# A nanobody against a Nitratiruptor nucleotidyltransferase

A tryptophan on a helix was the landmark of this site on the target, a nucleotidyltransferase from an unclassified Nitratiruptor. All structures and binding effects described here were computed, and none was measured.

Target sequence: MQQIIDTIVERFKNDSYLIILFGSYAAHKQHRDSNLDIYIVTKDNIFPNNWTQKSQIYLKYARKISDLQKIIPIDLIVHTQPMYKKFVELQSSFSKKIFQQGIVLWDAKLHKSG

Starting nanobody: QVQLQESGGGLVQAGGSLRLSCAASGYTSSIYGMGWYRQAPGKEREFVAAIPRDEGTSYADSVKGRFTISRDNAKNTVYLQMNSLKPEDTAVYYCAAARSYYNFSFYWGQGTQVTVSS

Predicted structure:
Amino acid sequence: MQQIIDTIVERFKNDSYLIILFGSYAAHKQHRDSNLDIYIVTKDNIFPNNWTQKSQIYLKYARKISDLQKIIPIDLIVHTQPMYKKFVELQSSFSKKIFQQGIVLWDAKLHKSG
Amino acid sequence: QVQLQESGGGLVQAGGSLRLSCAASGYTSSIYGMGWYRQAPGKEREFVAAIPRDEGTSYADSVKGRFTISRDNAKNTVYLQMNSLKPEDTAVYYCAAARSYYNFSFYWGQGTQVTVSS
């Protein structure tokens, strides 16, 4: 499990400002069939406003881990920086699940060049 | 959560037609929209068509005018009518369901093979 998480971080860190593990794996309540829940903030400064733009951003990351999907189900959420800022400001129960209960796997501000 | 089941794939001659179906089951109230993607051998998965709840349908340029996406909300099912099929349409076709508008992530089906012979 940790090896899969490390692989995800290595594949995403250069294109991401933030990578967060959330859900059952972050809470240590996972079972055999649990999904691995990953939240990413990209370095993009665009707010996508249609399906095509959103899916292009999502697939850029999803295809980098398509081999890992065969090992474990991975639920991936991909936000650009403007989407992230709005999501944090919403303070929804879902945003709190990620930002208050999640485990930060990568933060470019803290891990930049070591 | 949500399960997606594709059907309707198969072998067809060039110029022919197929109709794909994707039925969603489980917690379907969280679905913002549904779409179709495809992956040919040795290529990356690519967008084909989408039918979101709150915006118009969209299509990849390569399928415009030949493919039509439609939806039956009562059955939580989307369809892809594929006409004037070409050998380059040969791929595994995946149904996708987006969970929410803002948190845009996908549930995926297992895929259905479409093979177009010349």

Numbering runs sequentially along each chain, without an antibody scheme. The tryptophan, target Trp51, lay among the binder's three CDR loops and framework, while CDR3 reached across to target His79 and Phe87. Each mutant was compared with its parent, the best design at that point.

## 1. Tyr101Ser and Ser105Ile

In CDR3, Tyr101 lay against target Lys54 and hydrogen-bonded to it, while Ser105 touched target Tyr58 and Ile77. The mutant came out ahead in the prediction and became the parent. Ser101 bonded to Lys54 through both backbone and side chain, and Ile105 kept the Ile77 contact. Binder Asn103 gained a hydrogen bond to target His79. These bonds may have outweighed losses that included binder Arg99's salt bridge to target Asp75.

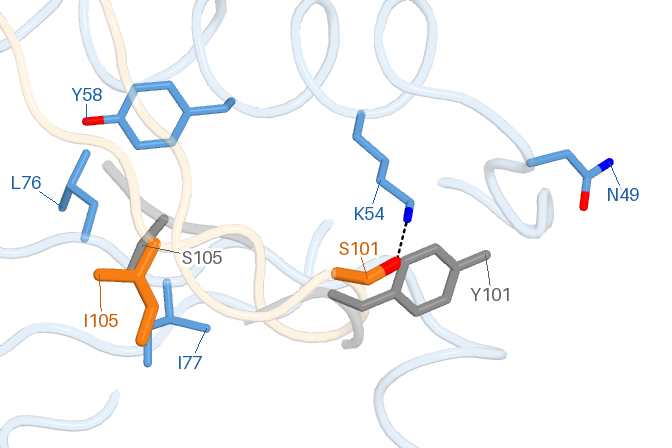
Tyr101Ser and Ser105Ile, with old side chains gray, new ones orange, and target residues including Lys54, Tyr58 and Ile77 blue. Here and below, any dashes link polar atoms that lie close in one sampled model; the description keeps to bonds found in a majority of the models.

## 2. Ser58Pro, Tyr102Trp and Phe106Gln

Ser58 in CDR2 grazed target Thr52. In CDR3, Tyr102 contacted target Phe47, His79, Met83 and Phe87, and Phe106 met target Trp51 and Tyr58. The mutations were predicted to be tolerated, without gain, so the parent stayed. Trp102 reached target Lys86 and Leu90, perhaps offsetting the packing that Gln106 gave up.

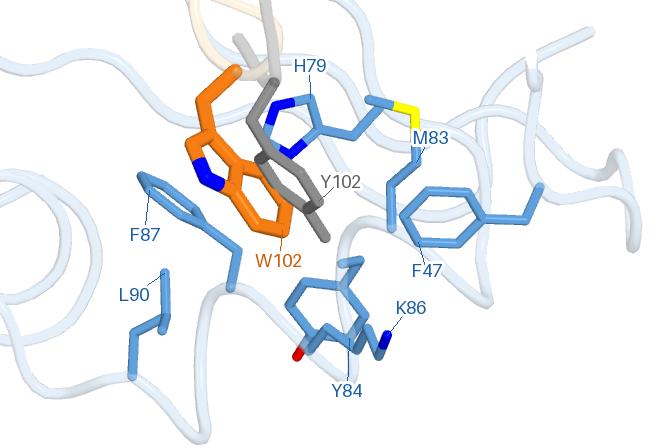
Tyr102Trp beside target His79, Met83, Lys86, Phe87 and Leu90.

## 3. Glu55Gly and Phe104Asn

Glu55 in CDR2 touched target Asn50 and hydrogen-bonded to the Trp51 backbone, while Phe104 in CDR3 rested on target Trp51, Lys54 and Ser55. The pair was predicted to be severely damaging. No reliable binding geometry emerged, so the loss of that bond and aromatic packing was only a plausible cause.

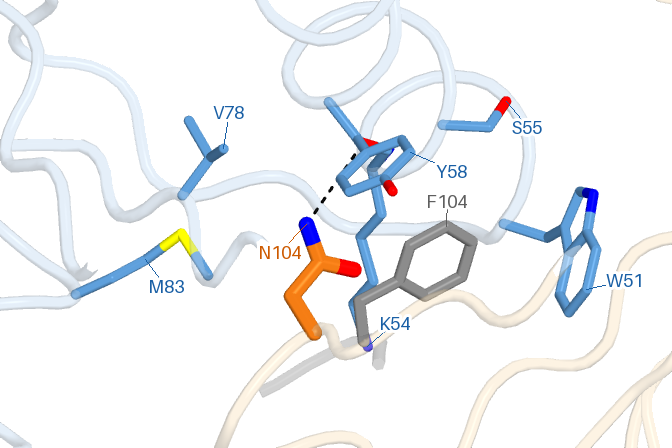
Phe104Asn near target Trp51, Lys54 and Ser55.

## 4. Gly35Ser and Phe104Ile

Gly35 in CDR1 only brushed target Trp51, against which Phe104 packed. This mutant fell far behind in the prediction and could not be placed with confidence. Branched isoleucine may have been a poor substitute for a flat ring, or serine may have crowded the tryptophan.

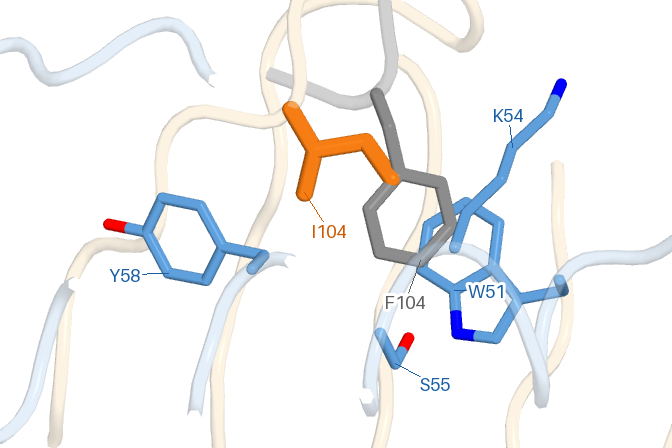
Phe104Ile with target Trp51, Lys54, Ser55 and Tyr58.

## 5. Gly56Pro and Phe106Leu

Gly56 in CDR2 had no lasting target contact, whereas Phe106 lay against target Trp51 and Tyr58. The combination was predicted to be advantageous and was carried forward. Leu106 kept both partners and added target Leu59, and binder Phe104 and Ile105 settled onto Tyr58. Leucine may have fitted the helix better, while proline, still out of contact, may have stiffened CDR2.

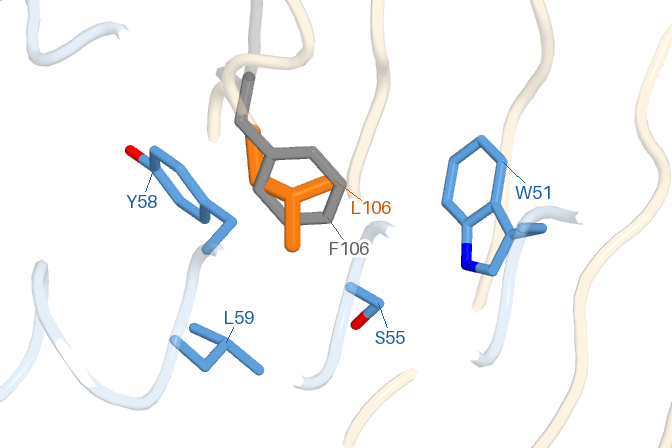
Phe106Leu among target Trp51, Tyr58 and Leu59.

## 6. Gly33Tyr, Ile105Leu and Leu106Ala

Gly33 in CDR1 skimmed target Trp51. Ile105 contacted target Tyr58, Leu76 and Ile77, and Leu106 covered target Trp51, Tyr58 and Leu59. The prediction put the mutant far behind, with no dependable complex. Crowding by tyrosine or lost hydrophobic packing in CDR3 could have been responsible.

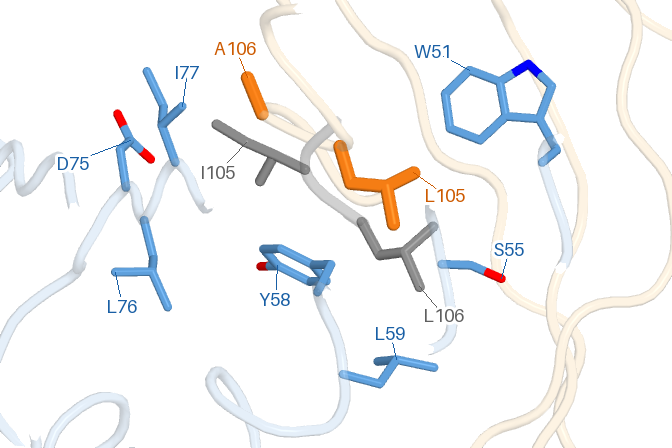
Ile105Leu and Leu106Ala near target Tyr58, Leu59, Leu76 and Ile77.

## 7. Tyr32Leu and Ala98Val

Tyr32 in CDR1 and Ala98 in CDR3 both flanked target Trp51, and Tyr32 also hydrogen-bonded to target Lys54. Together the mutations were predicted to be highly damaging. Val98 still touched Trp51, but Leu32 made no stable contact, suggesting that the tyrosine's ring and hydroxyl were missed.

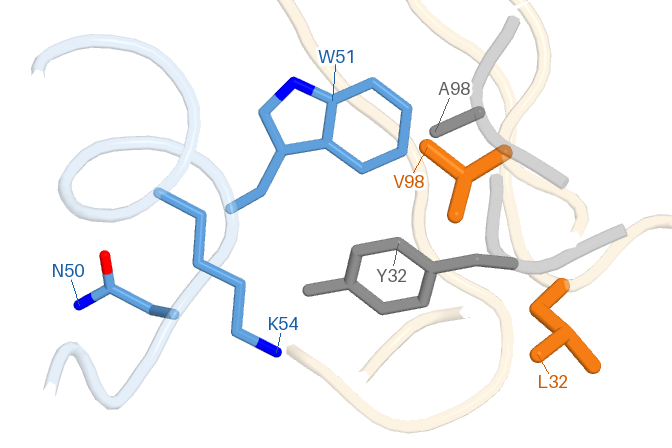
Tyr32Leu and Ala98Val around target Asn50, Trp51 and Lys54.

## 8. Asn103Gly and Leu106Asn

Asn103 in CDR3 touched target Ile77 and Phe94 and bonded to His79, while Leu106 sat on the target's Trp51 helix. The mutant came out far behind in the prediction. Both new residues made only glancing contact, and the nanobody shifted, probably because CDR3 had lost its hold on both strand and helix.

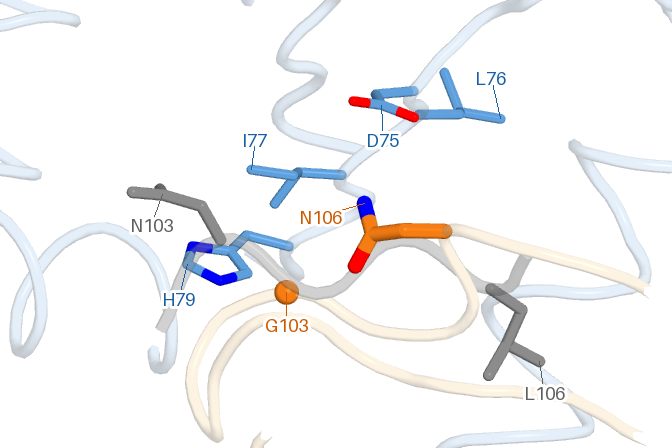
Leu106Asn and Asn103Gly near target Asp75, Ile77 and His79, with the old binder overlaid on the new pose.

## 9. Thr57Pro, Ser101Tyr and Tyr102Phe

Thr57 in CDR2 had no steady partner, and Ser101 bonded to target Lys54. Tyr102 packed near target His79 and hydrogen-bonded to the backbones of Met83 and Phe87. This set was predicted to be damaging. Phe102 kept the packing without the hydroxyl's bonds, and Tyr101 lost the backbone bond to Lys54. Either loss, or strain from Pro57, could have contributed.

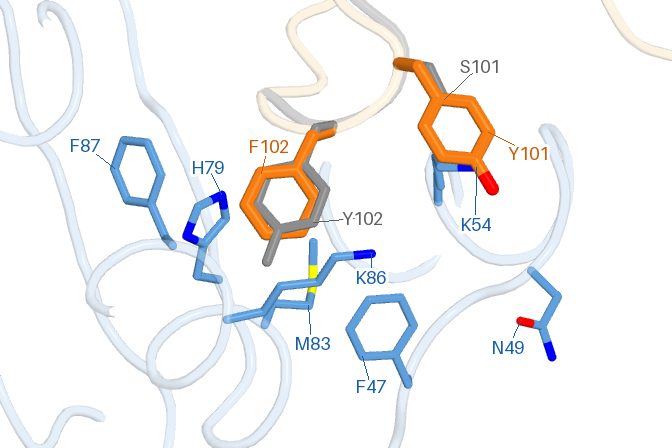
Tyr102Phe and Ser101Tyr with target Lys54, His79, Met83 and Phe87.

## 10. Glu55Leu and Tyr102Asn

Glu55 bonded to the target's Trp51 backbone, and Tyr102 occupied the patch formed by target Phe47, His79, Met83, Lys86 and Phe87. In the prediction the mutant trailed far behind. Leu55 could not supply the bond, and Asn102 kept only its backbone bond to His79, so both loops probably lost grip.

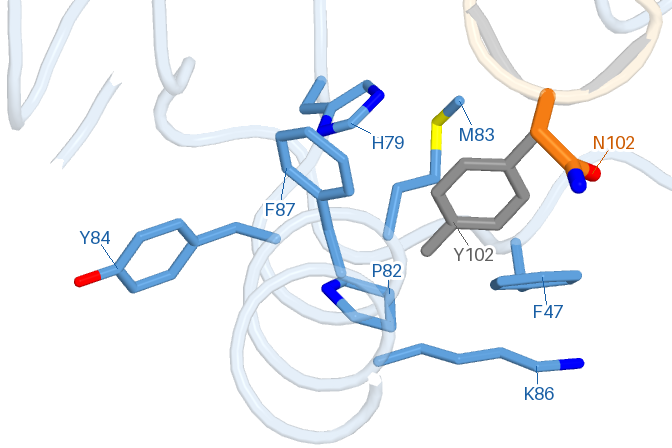
Tyr102Asn facing target Phe47, His79, Met83 and Phe87.

## 11. Tyr102Leu and Phe104Val

Tyr102 filled that same patch, while Phe104 spanned target Trp51, Lys54, Ser55 and Tyr58. Replacing both rings was predicted to be severely damaging. Leu102 scarcely reached the patch, and Val104 lost Trp51 and Ser55. Hydrophobicity without the rings' size and shape was apparently insufficient.

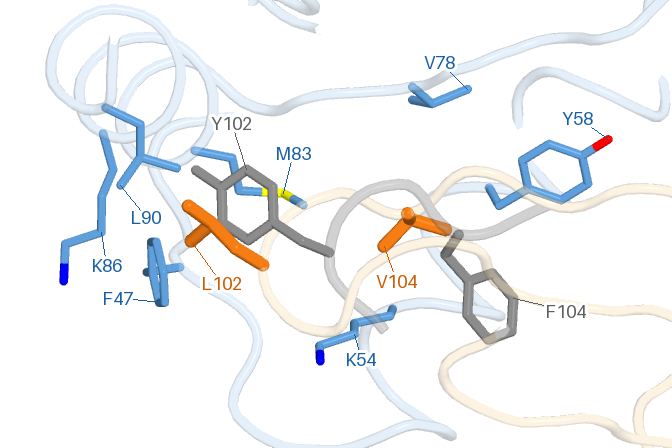
Tyr102Leu and Phe104Val near target Lys54, Tyr58, Met83 and Leu90.

## 12. Glu55Leu and Tyr102Met

Glu55 engaged target Asn50 and Trp51, and Tyr102 the patch around target Met83. The mutant came out behind in the prediction. Leu55 only grazed target Asn49, but Met102 packed against target His79, Lys86 and Phe87. The setback was smaller than in mutant 10, which differed only at position 102, suggesting that methionine partly replaced the ring.

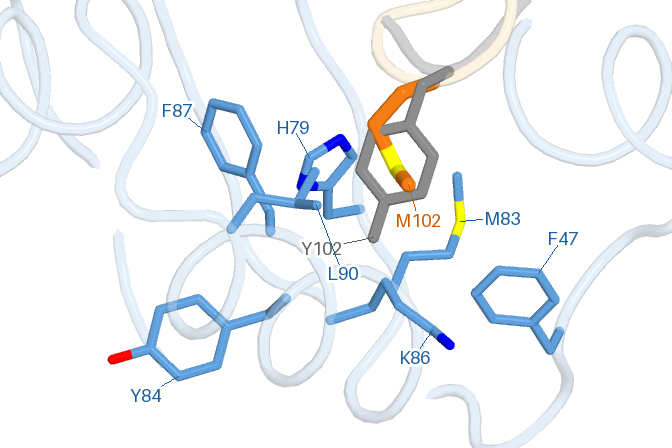
Tyr102Met beside target His79, Lys86 and Phe87.

## 13. Glu55Ala and Ser101Gln

Glu55 and Ser101 hydrogen-bonded to target Trp51 and Lys54, respectively. Changing them was predicted to be strongly damaging. Ala55 lost steady contact, and Gln101 retained only its backbone bond. These polar contacts probably depended on side-chain reach and geometry.

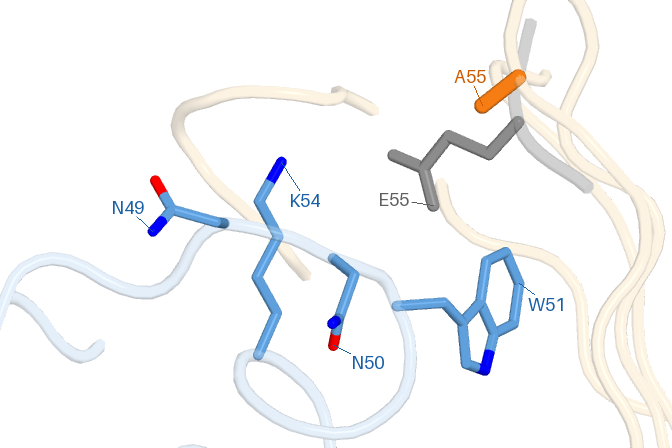
Glu55Ala near target Asn49, Asn50, Trp51 and Lys54.

## 14. Ile105Ala and Leu106Thr

Ile105 and Leu106 covered a hydrophobic surface that included target Tyr58, Leu59 and Ile77. The prediction left this mutant far behind. The nanobody moved: Ala105 held Tyr58, Thr106 bonded to target Asp75, and binder Tyr37 lost its bonds to target Trp51 and Ser55. New polar contacts apparently did not repay the lost packing.

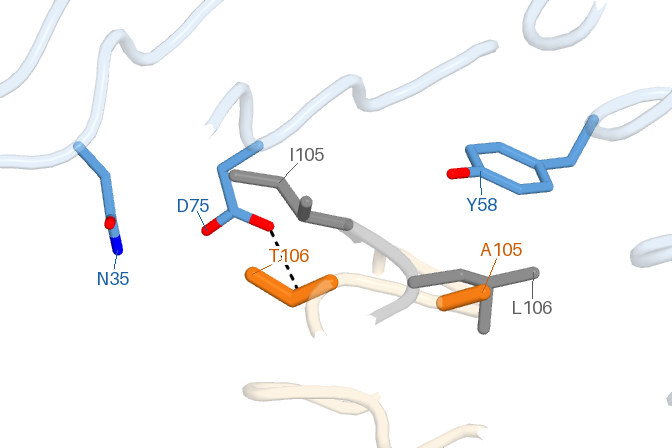
Leu106Thr and Ile105Ala with target Tyr58 and Asp75, the old binder overlaid on the new pose.

## 15. Met34Asn and Ala98Tyr

Met34 in CDR1 lightly touched target Trp51, and Ala98 sat against it. These mutations were predicted to be damaging. Tyr98 still met Trp51, but binder Tyr37 and Glu55 lost their hydrogen bonds to it, as though the larger ring had nudged it out of place.

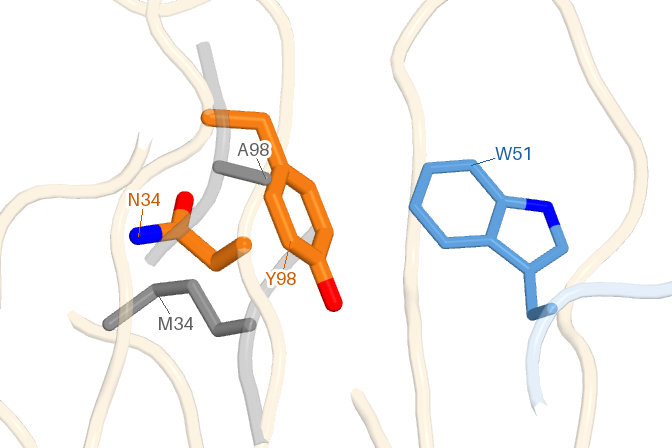
Ala98Tyr and Met34Asn beside target Trp51.

## 16. Ala98Val, Tyr102Phe and Ile105Thr

Ala98 contacted target Trp51, Tyr102 the Met83 patch, and Ile105 target Tyr58, Leu76 and Ile77. This mutant came out ahead in the prediction and replaced the parent. Val98 and Phe102 preserved their packing, while Thr105 kept Tyr58 and hydrogen-bonded to the Leu76 backbone. That bond or a snugger valine may have helped. Val98 and Phe102 had also appeared in mutants 7 and 9, whose setbacks therefore probably involved their other mutations.

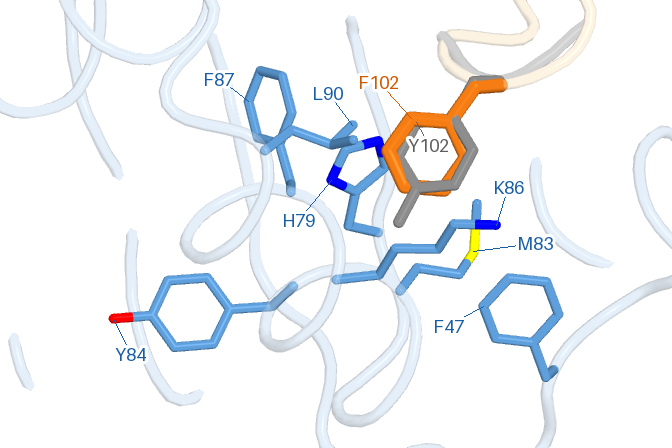
Tyr102Phe among target Phe47, His79, Met83, Lys86 and Phe87.

## 17. Gly33Ser and Phe104Leu

Gly33 bordered target Trp51, and Phe104 lay along the same helix. The pair was predicted to be very damaging and gave no trustworthy placement. Lost ring packing and crowding at position 33 were both possible causes.

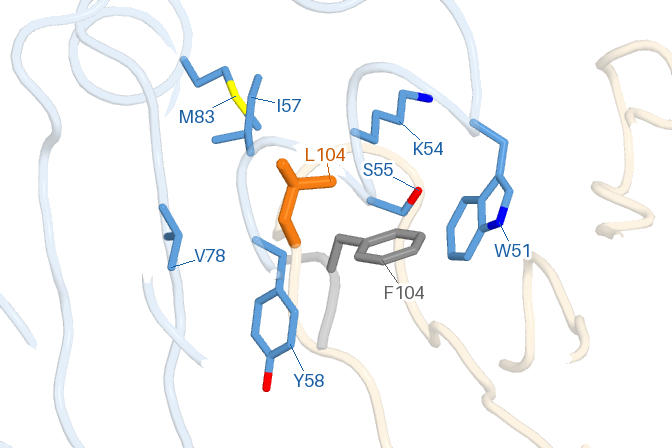
Phe104Leu near target Trp51, Lys54, Ser55 and Tyr58.

## 18. Gly33Lys and Phe102Tyr

Gly33 made faint contact with target Trp51, while Phe102 filled the Met83 patch. The mutant finished far behind in the prediction. Binder Tyr32 left Trp51, and Tyr102 packed only against target Lys86. Since tyrosine had served in earlier parents, the bulky Lys33 was the likelier cause.

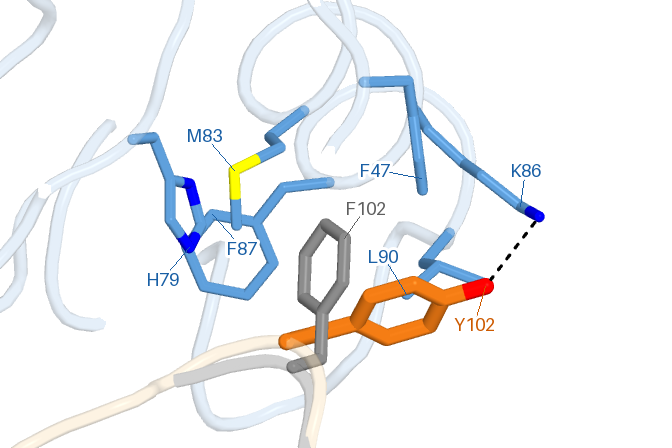
Phe102Tyr with target His79, Met83, Lys86 and Phe87.

## 19. Ala50Thr, Pro52Trp and Phe102Tyr

Ala50 and Pro52 in CDR2 pressed against target Trp51, and Phe102 against the Met83 patch. This combination was predicted to be severely damaging. Thr50 and Trp52 still touched Trp51 and Tyr102 kept most of its packing, but binder Tyr32 lost Trp51. The larger CDR2 residues may have overfilled the space around it.

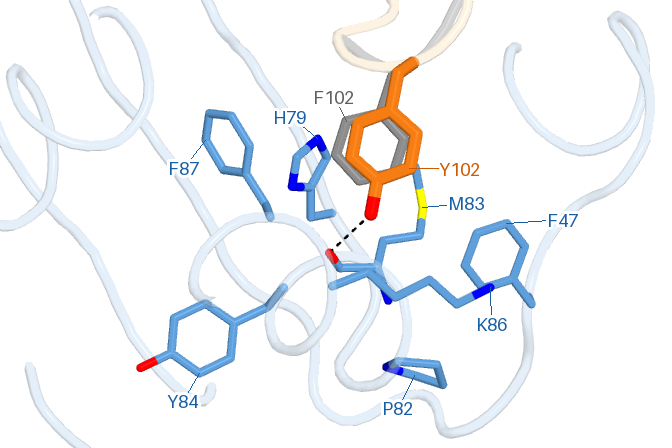
Phe102Tyr near target Phe47, His79, Met83 and Phe87.

## The final design and the target's preferences

Mutant 16 was the best overall, far ahead of the start in the prediction. It carried Gly56Pro, Ala98Val, Tyr101Ser, Tyr102Phe, Ser105Thr and Phe106Leu, and its interface was modelled with confidence.

Final nanobody: QVQLQESGGGLVQAGGSLRLSCAASGYTSSIYGMGWYRQAPGKEREFVAAIPRDEPTSYADSVKGRFTISRDNAKNTVYLQMNSLKPEDTAVYYCAAVRSSFNFTLYWGQGTQVTVSS

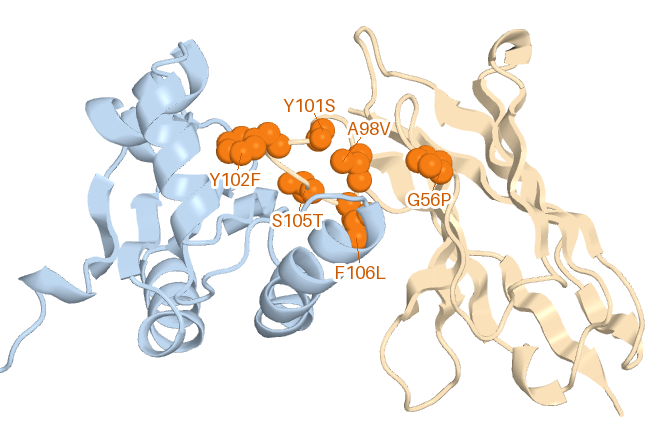
The final complex, with the target pale blue, the binder pale orange and side chains that differ from the start as orange spheres.

The predictions favored a close enclosure of target Trp51: aromatic binder Tyr32, Tyr37 and Phe47, compact Gly33, Ala50, Pro52 and Val98, and a hydrogen bond from Glu55. Framework Glu44 formed a salt bridge with target Arg63 but was never varied.

In CDR3, they favored Ser101 and Asn103 for hydrogen bonds to target Lys54 and His79, an aromatic ring at 102 with no need for a hydroxyl, and phenylalanine at 104. Thr105 combined packing with a bond to the target strand, and Leu106 suited target Tyr58 and Leu59.

Because mutations came in groups, these preferences remained inferences. The predictions weighed against adding much bulk around target Trp51, removing binder Tyr32 or Glu55, making Leu106 small or polar, and giving up the rings at 102 and 104.